# A nanobody at the strands and loops of a thioesterase-like protein

An arginine projected from a loop of the target, a fluoroacetyl-CoA-specific thioesterase-like domain-containing protein from Actinomycetota, offering a nanobody both a charge to pair with and a long side chain to lean on. All structures and binding outcomes described here were predicted by computation, and none was checked by experiment.

Target sequence: MSVRTGLRATVDITVTEDDTAVALGSGDVAVLATPRLLAVMEAATVEAVRGALDASRTTVGTRVQVEHLQATAVGRTVAVTAELTSVDGRLMRFAVVAQDHETRRLVATGEITRVAVDRRRFLARL

Starting nanobody: EVQLVESGGGVVQPGGSLRLSCAASGFTFSDFIMSWVRQAPGKGPEWVSSIAFPNLFILYADSVKGRFTISRDNSKNTLYLQMNSLRPEDTALYYCARDFGWGKKSSFDVSSQGTLVTVSS

The two are predicted to dock like this:
Amino acid sequence: MSVRTGLRATVDITVTEDDTAVALGSGDVAVLATPRLLAVMEAATVEAVRGALDASRTTVGTRVQVEHLQATAVGRTVAVTAELTSVDGRLMRFAVVAQDHETRRLVATGEITRVAVDRRRFLARL
Amino acid sequence: EVQLVESGGGVVQPGGSLRLSCAASGFTFSDFIMSWVRQAPGKGPEWVSSIAFPNLFILYADSVKGRFTISRDNSKNTLYLQMNSLRPEDTALYYCARDFGWGKKSSFDVSSQGTLVTVSS
């Protein structure tokens, strides 16, 4: 299986107290923290291409553009979907969206860019 | 009640342009992904395009990419489809839909009745 546009994955998160802005130090309100949502969005991009890369390769995130549009309370479940929309050499752009699992209301939307790299060479240059 | 009402269909010559509009009411329009779907005579529904946010998260079917432009004006609760360089195979009933599944055919919970676009000499 090769990297091609249309690859997609969905990752769910049920918000816990540990996922909140107050818990992560990114704000003082007990709602889903933007950094935590971004981590789940990146996880969805990784999952979308997991089967399409050979074992010697991985991806690293390089650019994020996200609108966090709605607050999400503890106990709610958010479905986060990523789709590969553009491949330009090693650059891969993903459309990402987060929706309340029950109502499908938009929680967030954005674009994430990842770069495909050789794992061993990338780590050797750190 | 949730309503979607489209307009702008008609008859055009090949190479022509049309702009479709879809007025939404009864829900918070900006909270949802919106899509255009078309159904040609004798064929099943074909997803055309989806948009979640102005200038962010916009997807097109390969068959229309470069010719059609989806947009939305959240202040007017209105979805648009600008169709340029129209071809006879674009002839179809076009409808807009509130999208639960990223343009998947079975993911729409509310759709409009449709406006006919005919491209012929």

Residues are numbered sequentially along each chain, not by an antibody scheme. That arginine, target Arg105, formed a salt bridge with binder Asp31 and lay against binder Phe32. Nearby, binder Ile33 and Ala52 met target Leu106, while binder Phe53, Leu56, Phe57 and Trp102 covered the strands. Each trial altered the running best, initially this design, and its swaps were kept only if the prediction improved.

## The arginine loop and its surroundings

The first trial swapped binder Asp31 to Tyr and Phe32 to Trp, and predicted binding was greatly reduced. No reliable bound structure emerged. Tyrosine could not reproduce the salt bridge to target Arg105, and the larger rings may have crowded the loop.

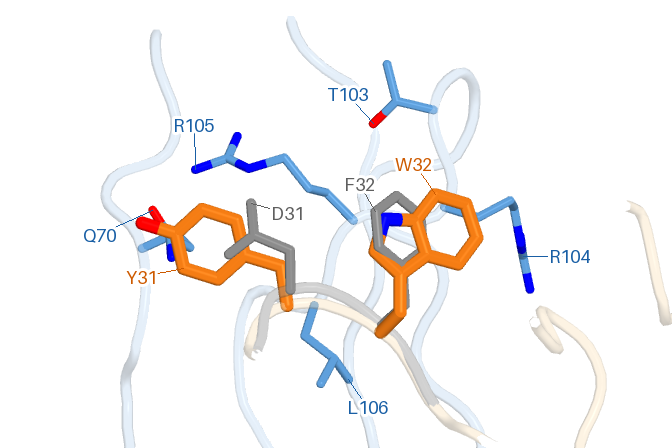
Binder Asp31 to Tyr and Phe32 to Trp, overlaid on the earlier pose, with old side chains gray, new ones orange and target residues, including Gln70 and Arg105, blue. In every panel, a dashed line is a polar contact in that particular model; a bond that most other predictions lack is treated as absent in the text.

With binder Ala52 to Val and Pro54 to Asn, the design came out far behind in the prediction. Alanine had rested on target Leu106, whereas proline had no stable partner. The variant could not be placed with confidence, perhaps because of added bulk or a loosened binder loop.

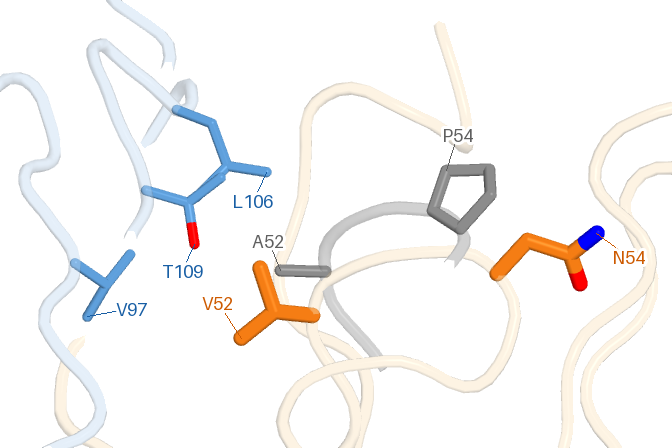
Binder Ala52 to Val and Pro54 to Asn, with target Val97, Leu106 and Thr109.

Swapping binder Ile33 to Ser and Trp102 to Leu sharply reduced predicted binding. Isoleucine had met target Leu106, and tryptophan had spanned target Arg8, Thr81, Glu83 and Val97. Both replacements offered less packing surface, which may explain why no convincing complex formed.

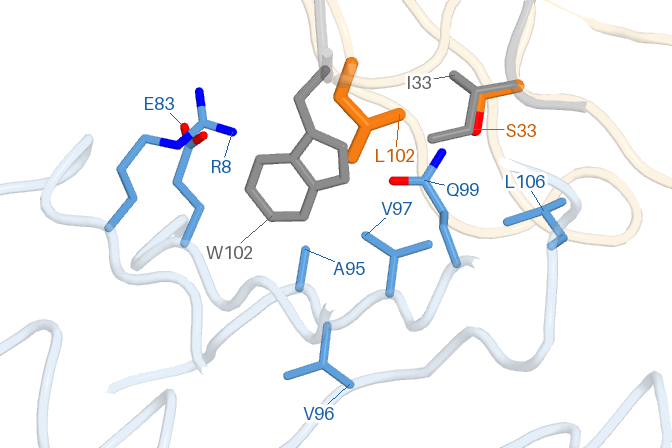
Binder Ile33 to Ser and Trp102 to Leu, overlaid on the earlier pose, with target Arg8, Glu83, Val97 and Leu106.

Binder Asp31 to Met and Phe100 to Tyr put the next variant far behind in the prediction, its position unresolved. Methionine lacked the carboxylate suited to target Gln70 and Arg105. Tyrosine added a hydroxyl to the ring that had lain on target Arg104, but the two effects could not be separated.

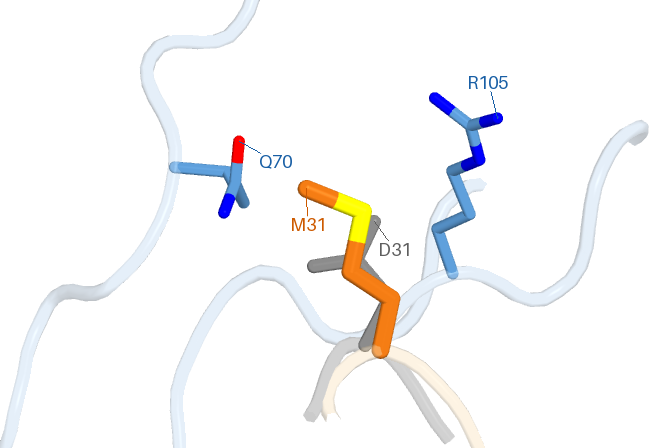
Binder Asp31 to Met beside target Gln70 and Arg105.

Predicted binding was reduced by binder Ile33 to Lys with Phe100 to Leu. Leucine preserved the packing and backbone hydrogen bond to target Arg104. Lysine only grazed target Gln99 and Leu106, suggesting that a flexible, charged side chain suited the nonpolar Leu106 less well than isoleucine had.

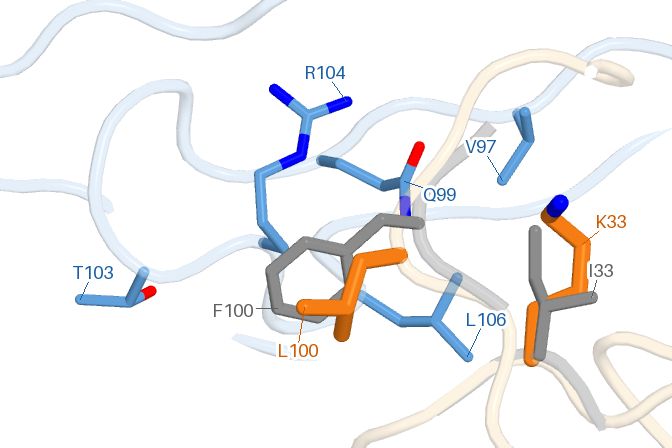
Binder Ile33 to Lys and Phe100 to Leu, with target Gln99, Arg104 and Leu106.

The trial of binder Asp31 to Trp and Gly101 to Asp came out far behind in the prediction and yielded no dependable structure. Glycine had made no lasting contact, so the clearest chemical loss was again the charge opposite target Arg105, although restricting the binder backbone may also have mattered.

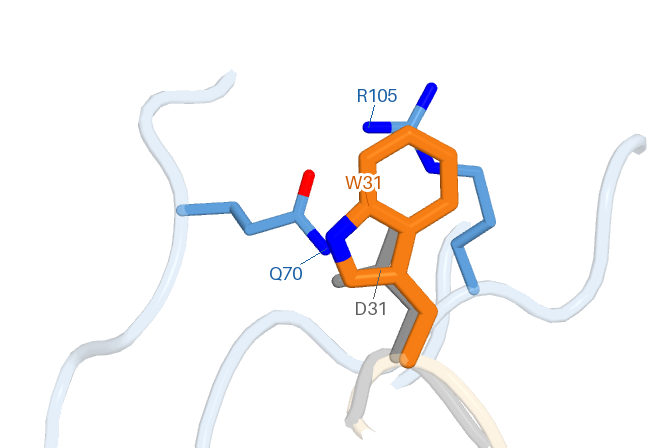
Binder Asp31 to Trp near target Gln70 and Arg105.

Pairing binder Ala52 to Val with Gly101 to Val greatly reduced predicted binding. Both variants bearing Val52 had now lacked a settled placement, hinting that a branched side chain fitted poorly beside target Leu106, though neither tested it alone.

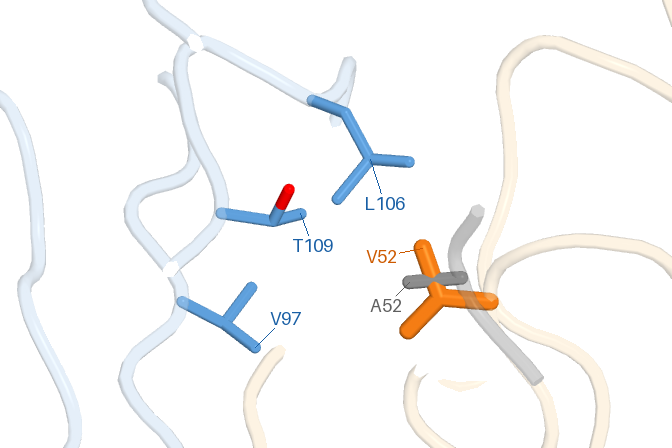
Binder Ala52 to Val among target Val97, Leu106 and Thr109.

## Where the loop meets the strands

Binder Phe32 to Val and Phe53 to Lys left the design far behind in the prediction. The first ring had covered target Arg105, and the second target Glu67, Leu69 and Thr109. Lysine could in principle pair with that glutamate, but no credible complex appeared, possibly because too much packing was lost.

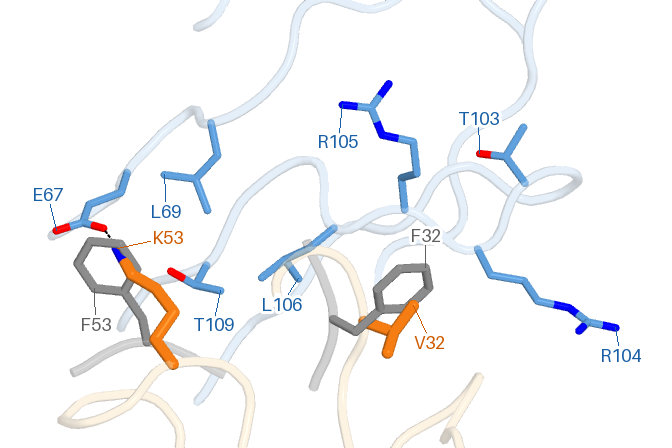
Binder Phe32 to Val and Phe53 to Lys, with target Glu67, Leu69, Arg105 and Thr109.

After binder Phe32 to Ile and Leu59 to Phe, predicted binding was much reduced and the bound orientation uncertain. Leucine had only brushed target Glu83 and Thr85. Isoleucine may have been a poor substitute for a flat ring against target Arg105, or the new ring at position 59 may have been too bulky.

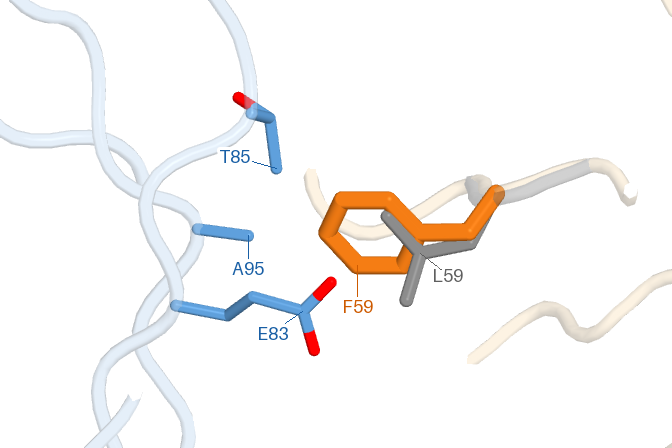
Binder Leu59 to Phe, overlaid on the earlier pose, with target Glu83, Thr85 and Ala95.

A variant with binder Phe32 to Tyr and Ala52 to Leu fell far behind in the prediction. Both swaps enlarged residues already touching the target, at Arg105 and Leu106 respectively. Crowding was plausible, but there was no trustworthy structure to confirm it.

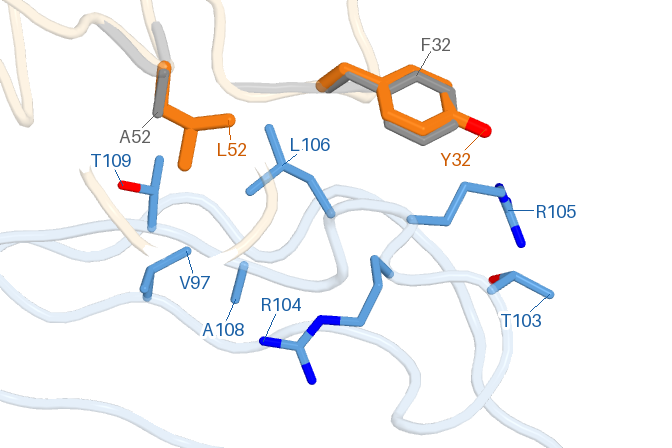
Binder Phe32 to Tyr and Ala52 to Leu, overlaid on the earlier pose, with target Arg105, Leu106 and Thr109.

Swapping binder Asp31 to Asn and Gly101 to Thr greatly reduced predicted binding and left the complex ill defined. Asparagine retained aspartate's approximate shape and could still form hydrogen bonds. That pointed to a need for negative charge near target Arg105, although threonine could have shared the blame.

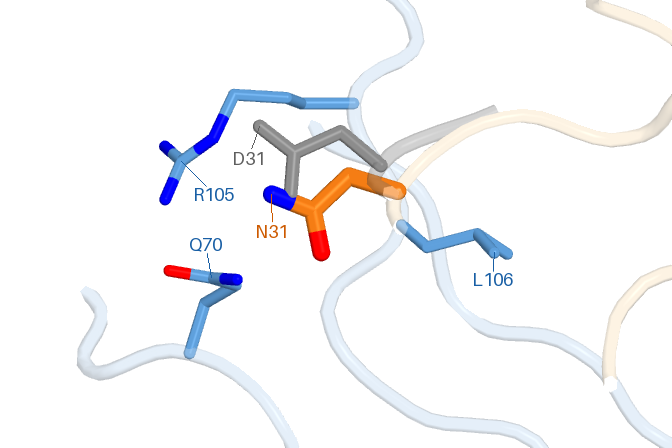
Binder Asp31 to Asn, overlaid on the earlier pose, with target Gln70, Arg105 and Leu106.

With binder Phe53 to Leu and Gly101 to Val, predicted binding was improved, and both swaps entered the running best. Leucine kept contact with target Glu67 and Thr109 but not Leu69. Valine, like glycine, had no steady partner, while binder Asp99 gained a hydrogen bond to target Gln99. Valine may have favored a useful loop shape, but neither swap could be credited alone.

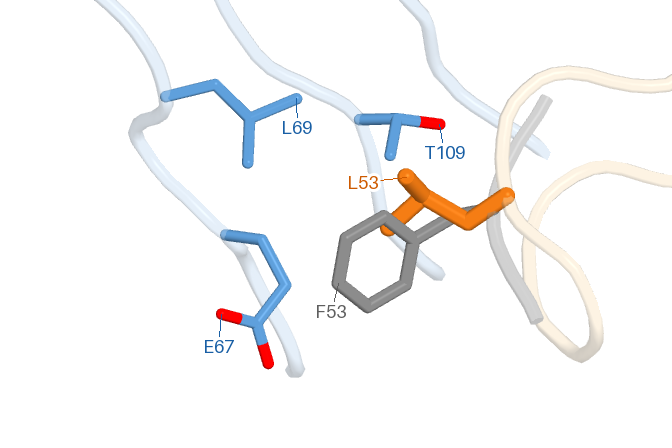
Binder Phe53 to Leu beside target Glu67, Leu69 and Thr109.

Binder Phe32 to Trp with Leu59 to Phe came out far behind the new running best in the prediction. Tryptophan added target Thr103 to the existing contacts with Arg104 and Arg105, and position 59 shifted from target Glu83 to Thr85 and Ala95. Binder Trp102 picked up target Glu83, but binder Ala52 lost target Leu106, suggesting that the larger rings disturbed the overall fit.

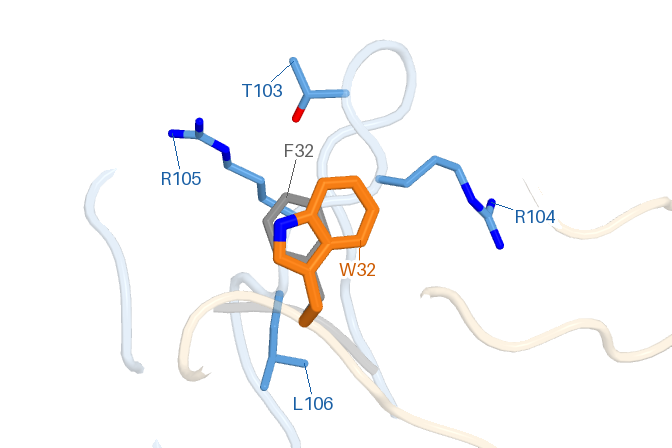
Binder Phe32 to Trp along target Thr103, Arg104, Arg105 and Leu106.

## The strand face and its edges

Swapping binder Ile33 to Ala and Trp102 to His improved predicted binding, and both were carried forward. Alanine only skimmed target Gln99 and Leu106. Where tryptophan had lain on target Arg8 and Thr81, histidine met Thr10 and hydrogen-bonded to Asp12.

Binder Asp99 lost its salt bridge to target Arg104, and its bond to target Gln99 became a backbone one. Binder Phe100 gained packing on target Ala79 and Gln99. The binder loop seemed to have settled differently, with a small polar ring suiting the acidic Asp12.

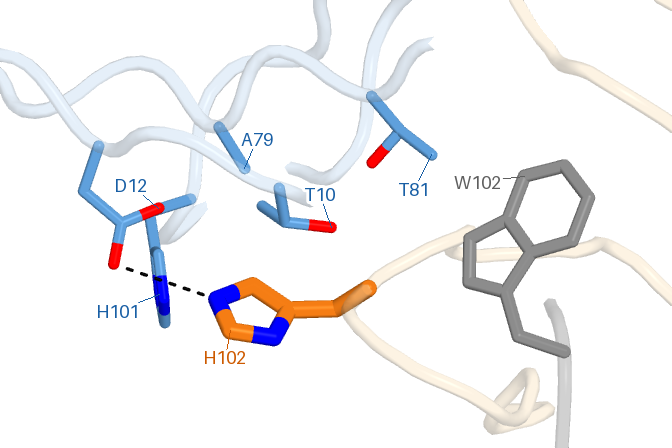
Binder Trp102 to His, with the old binder overlaid on the new pose, near target Thr10, Asp12 and Thr81.

Predicted binding was reduced after binder Leu56 to Pro and Ser107 to Ile. Proline gave up leucine's packing on target Thr109 and Gly110 and scarcely reached Ala95. Isoleucine, lacking serine's hydroxyl, bonded to target Arg104 only through backbone. Binder Pro54 and Asn55 gained contacts, but binder Leu53 lost its own and Val101 lost a backbone bond to target Thr81, suggesting an unfavorable rearrangement.

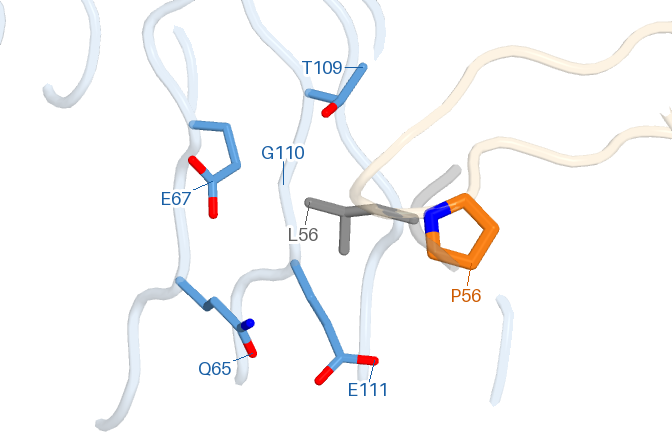
Binder Leu56 to Pro, with target Glu67, Thr109 and Gly110.

The combination of binder Phe32 to Tyr and Phe100 to Asn finished far behind in the prediction, without a reliable placement. Binder Phe100 had nestled among target Ala79, Gln99, His101 and Arg104, a surface that asparagine was probably too small to cover. The added hydroxyl near the target's loop arginines may also have interfered.

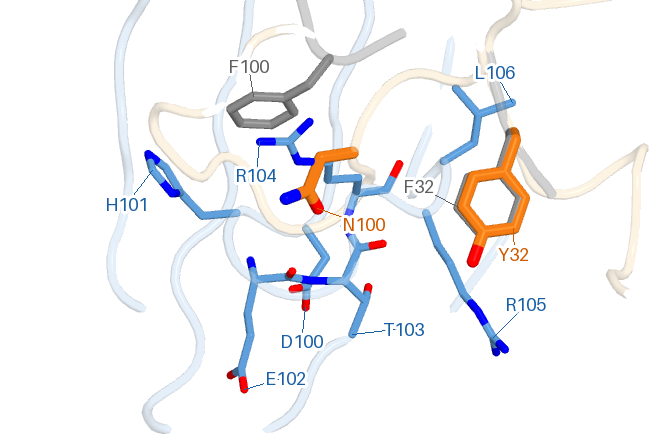
Binder Phe32 to Tyr and Phe100 to Asn, overlaid on the earlier pose, with target His101, Arg104 and Arg105.

Binder Ala33 to Val and Lys105 to Arg came out ahead in the prediction and joined the running best. Valine packed against target Gln99, which alanine had hardly reached. The binder's lysine had grazed target Arg8, and its replacement found no stable partner. Binder Ala52 and Val101 gained packing on target Thr109 and Val97 respectively, and binder Ser107 added a backbone bond to target Arg104. A snugger fit around valine was a plausible cause, though not an isolated one.

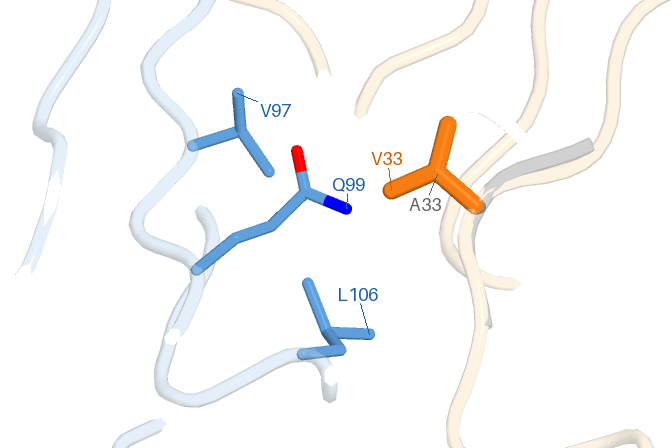
Binder Ala33 to Val among target Val97, Gln99 and Leu106.

With binder Phe100 to Met and Gly103 to Trp, predicted binding was reduced. Methionine held target Gln99 and Arg104 but lost Ala79 and His101. Tryptophan kept glycine's backbone bond to target Thr10 and added packing from Arg8 to Thr10. That apparently did not compensate, as binder His102 also lost its bond to target Asp12, and binder Ala52 left target Thr109.

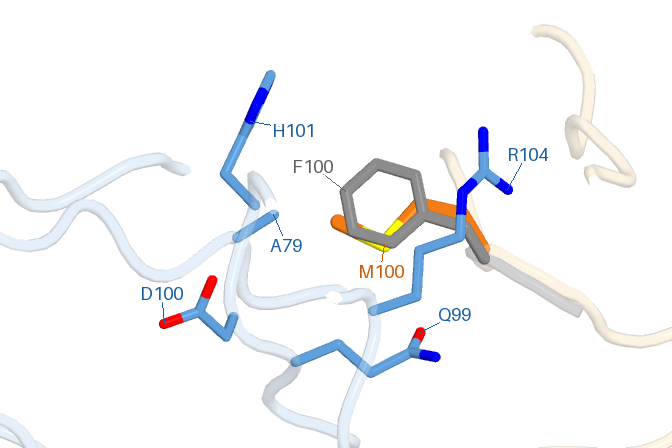
Binder Phe100 to Met, with target Ala79, Gln99, His101 and Arg104.

## The interface as a whole

The best design overall carried binder Ile33 to Val, Phe53 to Leu, Gly101 to Val, Trp102 to His and Lys105 to Arg. It came out far ahead of the start in the prediction, with a confidently modelled interface.

Final nanobody: EVQLVESGGGVVQPGGSLRLSCAASGFTFSDFVMSWVRQAPGKGPEWVSSIALPNLFILYADSVKGRFTISRDNSKNTLYLQMNSLRPEDTALYYCARDFVHGKRSSFDVSSQGTLVTVSS

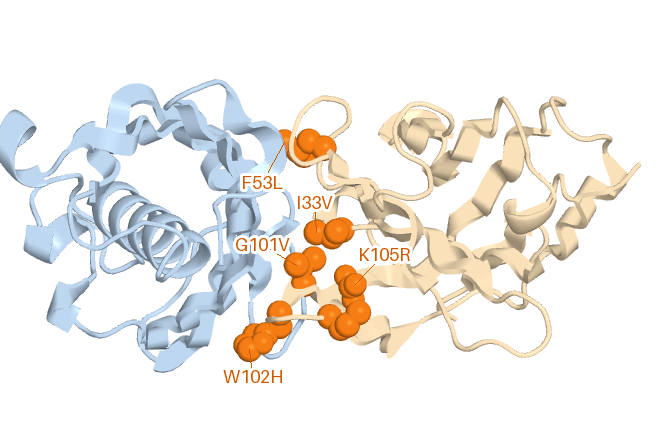
The final complex, with the target pale blue, the binder pale orange and side chains differing from the start as orange spheres.

At the target's loop, the predictions favored binder Asp31 against Gln70 and Arg105, phenylalanine at binder position 32 against Arg104 and Arg105, and another at position 100 spanning Ala79, Gln99, His101 and Arg104. Compact binder residues suited the space alongside: Val33 at target Gln99, Ala52 at target Leu106, and Ser107 hydrogen-bonding to target Arg104.

On the strands, they favored nonpolar cover from binder Leu53, Leu56, Phe57 and Leu59, backbone bonds from Asp99, Val101 and Gly103, and the polar ring of His102 facing target Asp12.

The predictions disfavored variants that removed the charge at binder position 31, replaced Phe32 or Phe100, enlarged positions 52, 59 or 103, or placed lysine at 33 or 53 or proline at 56. Because every trial combined two swaps, each preference remained an inference.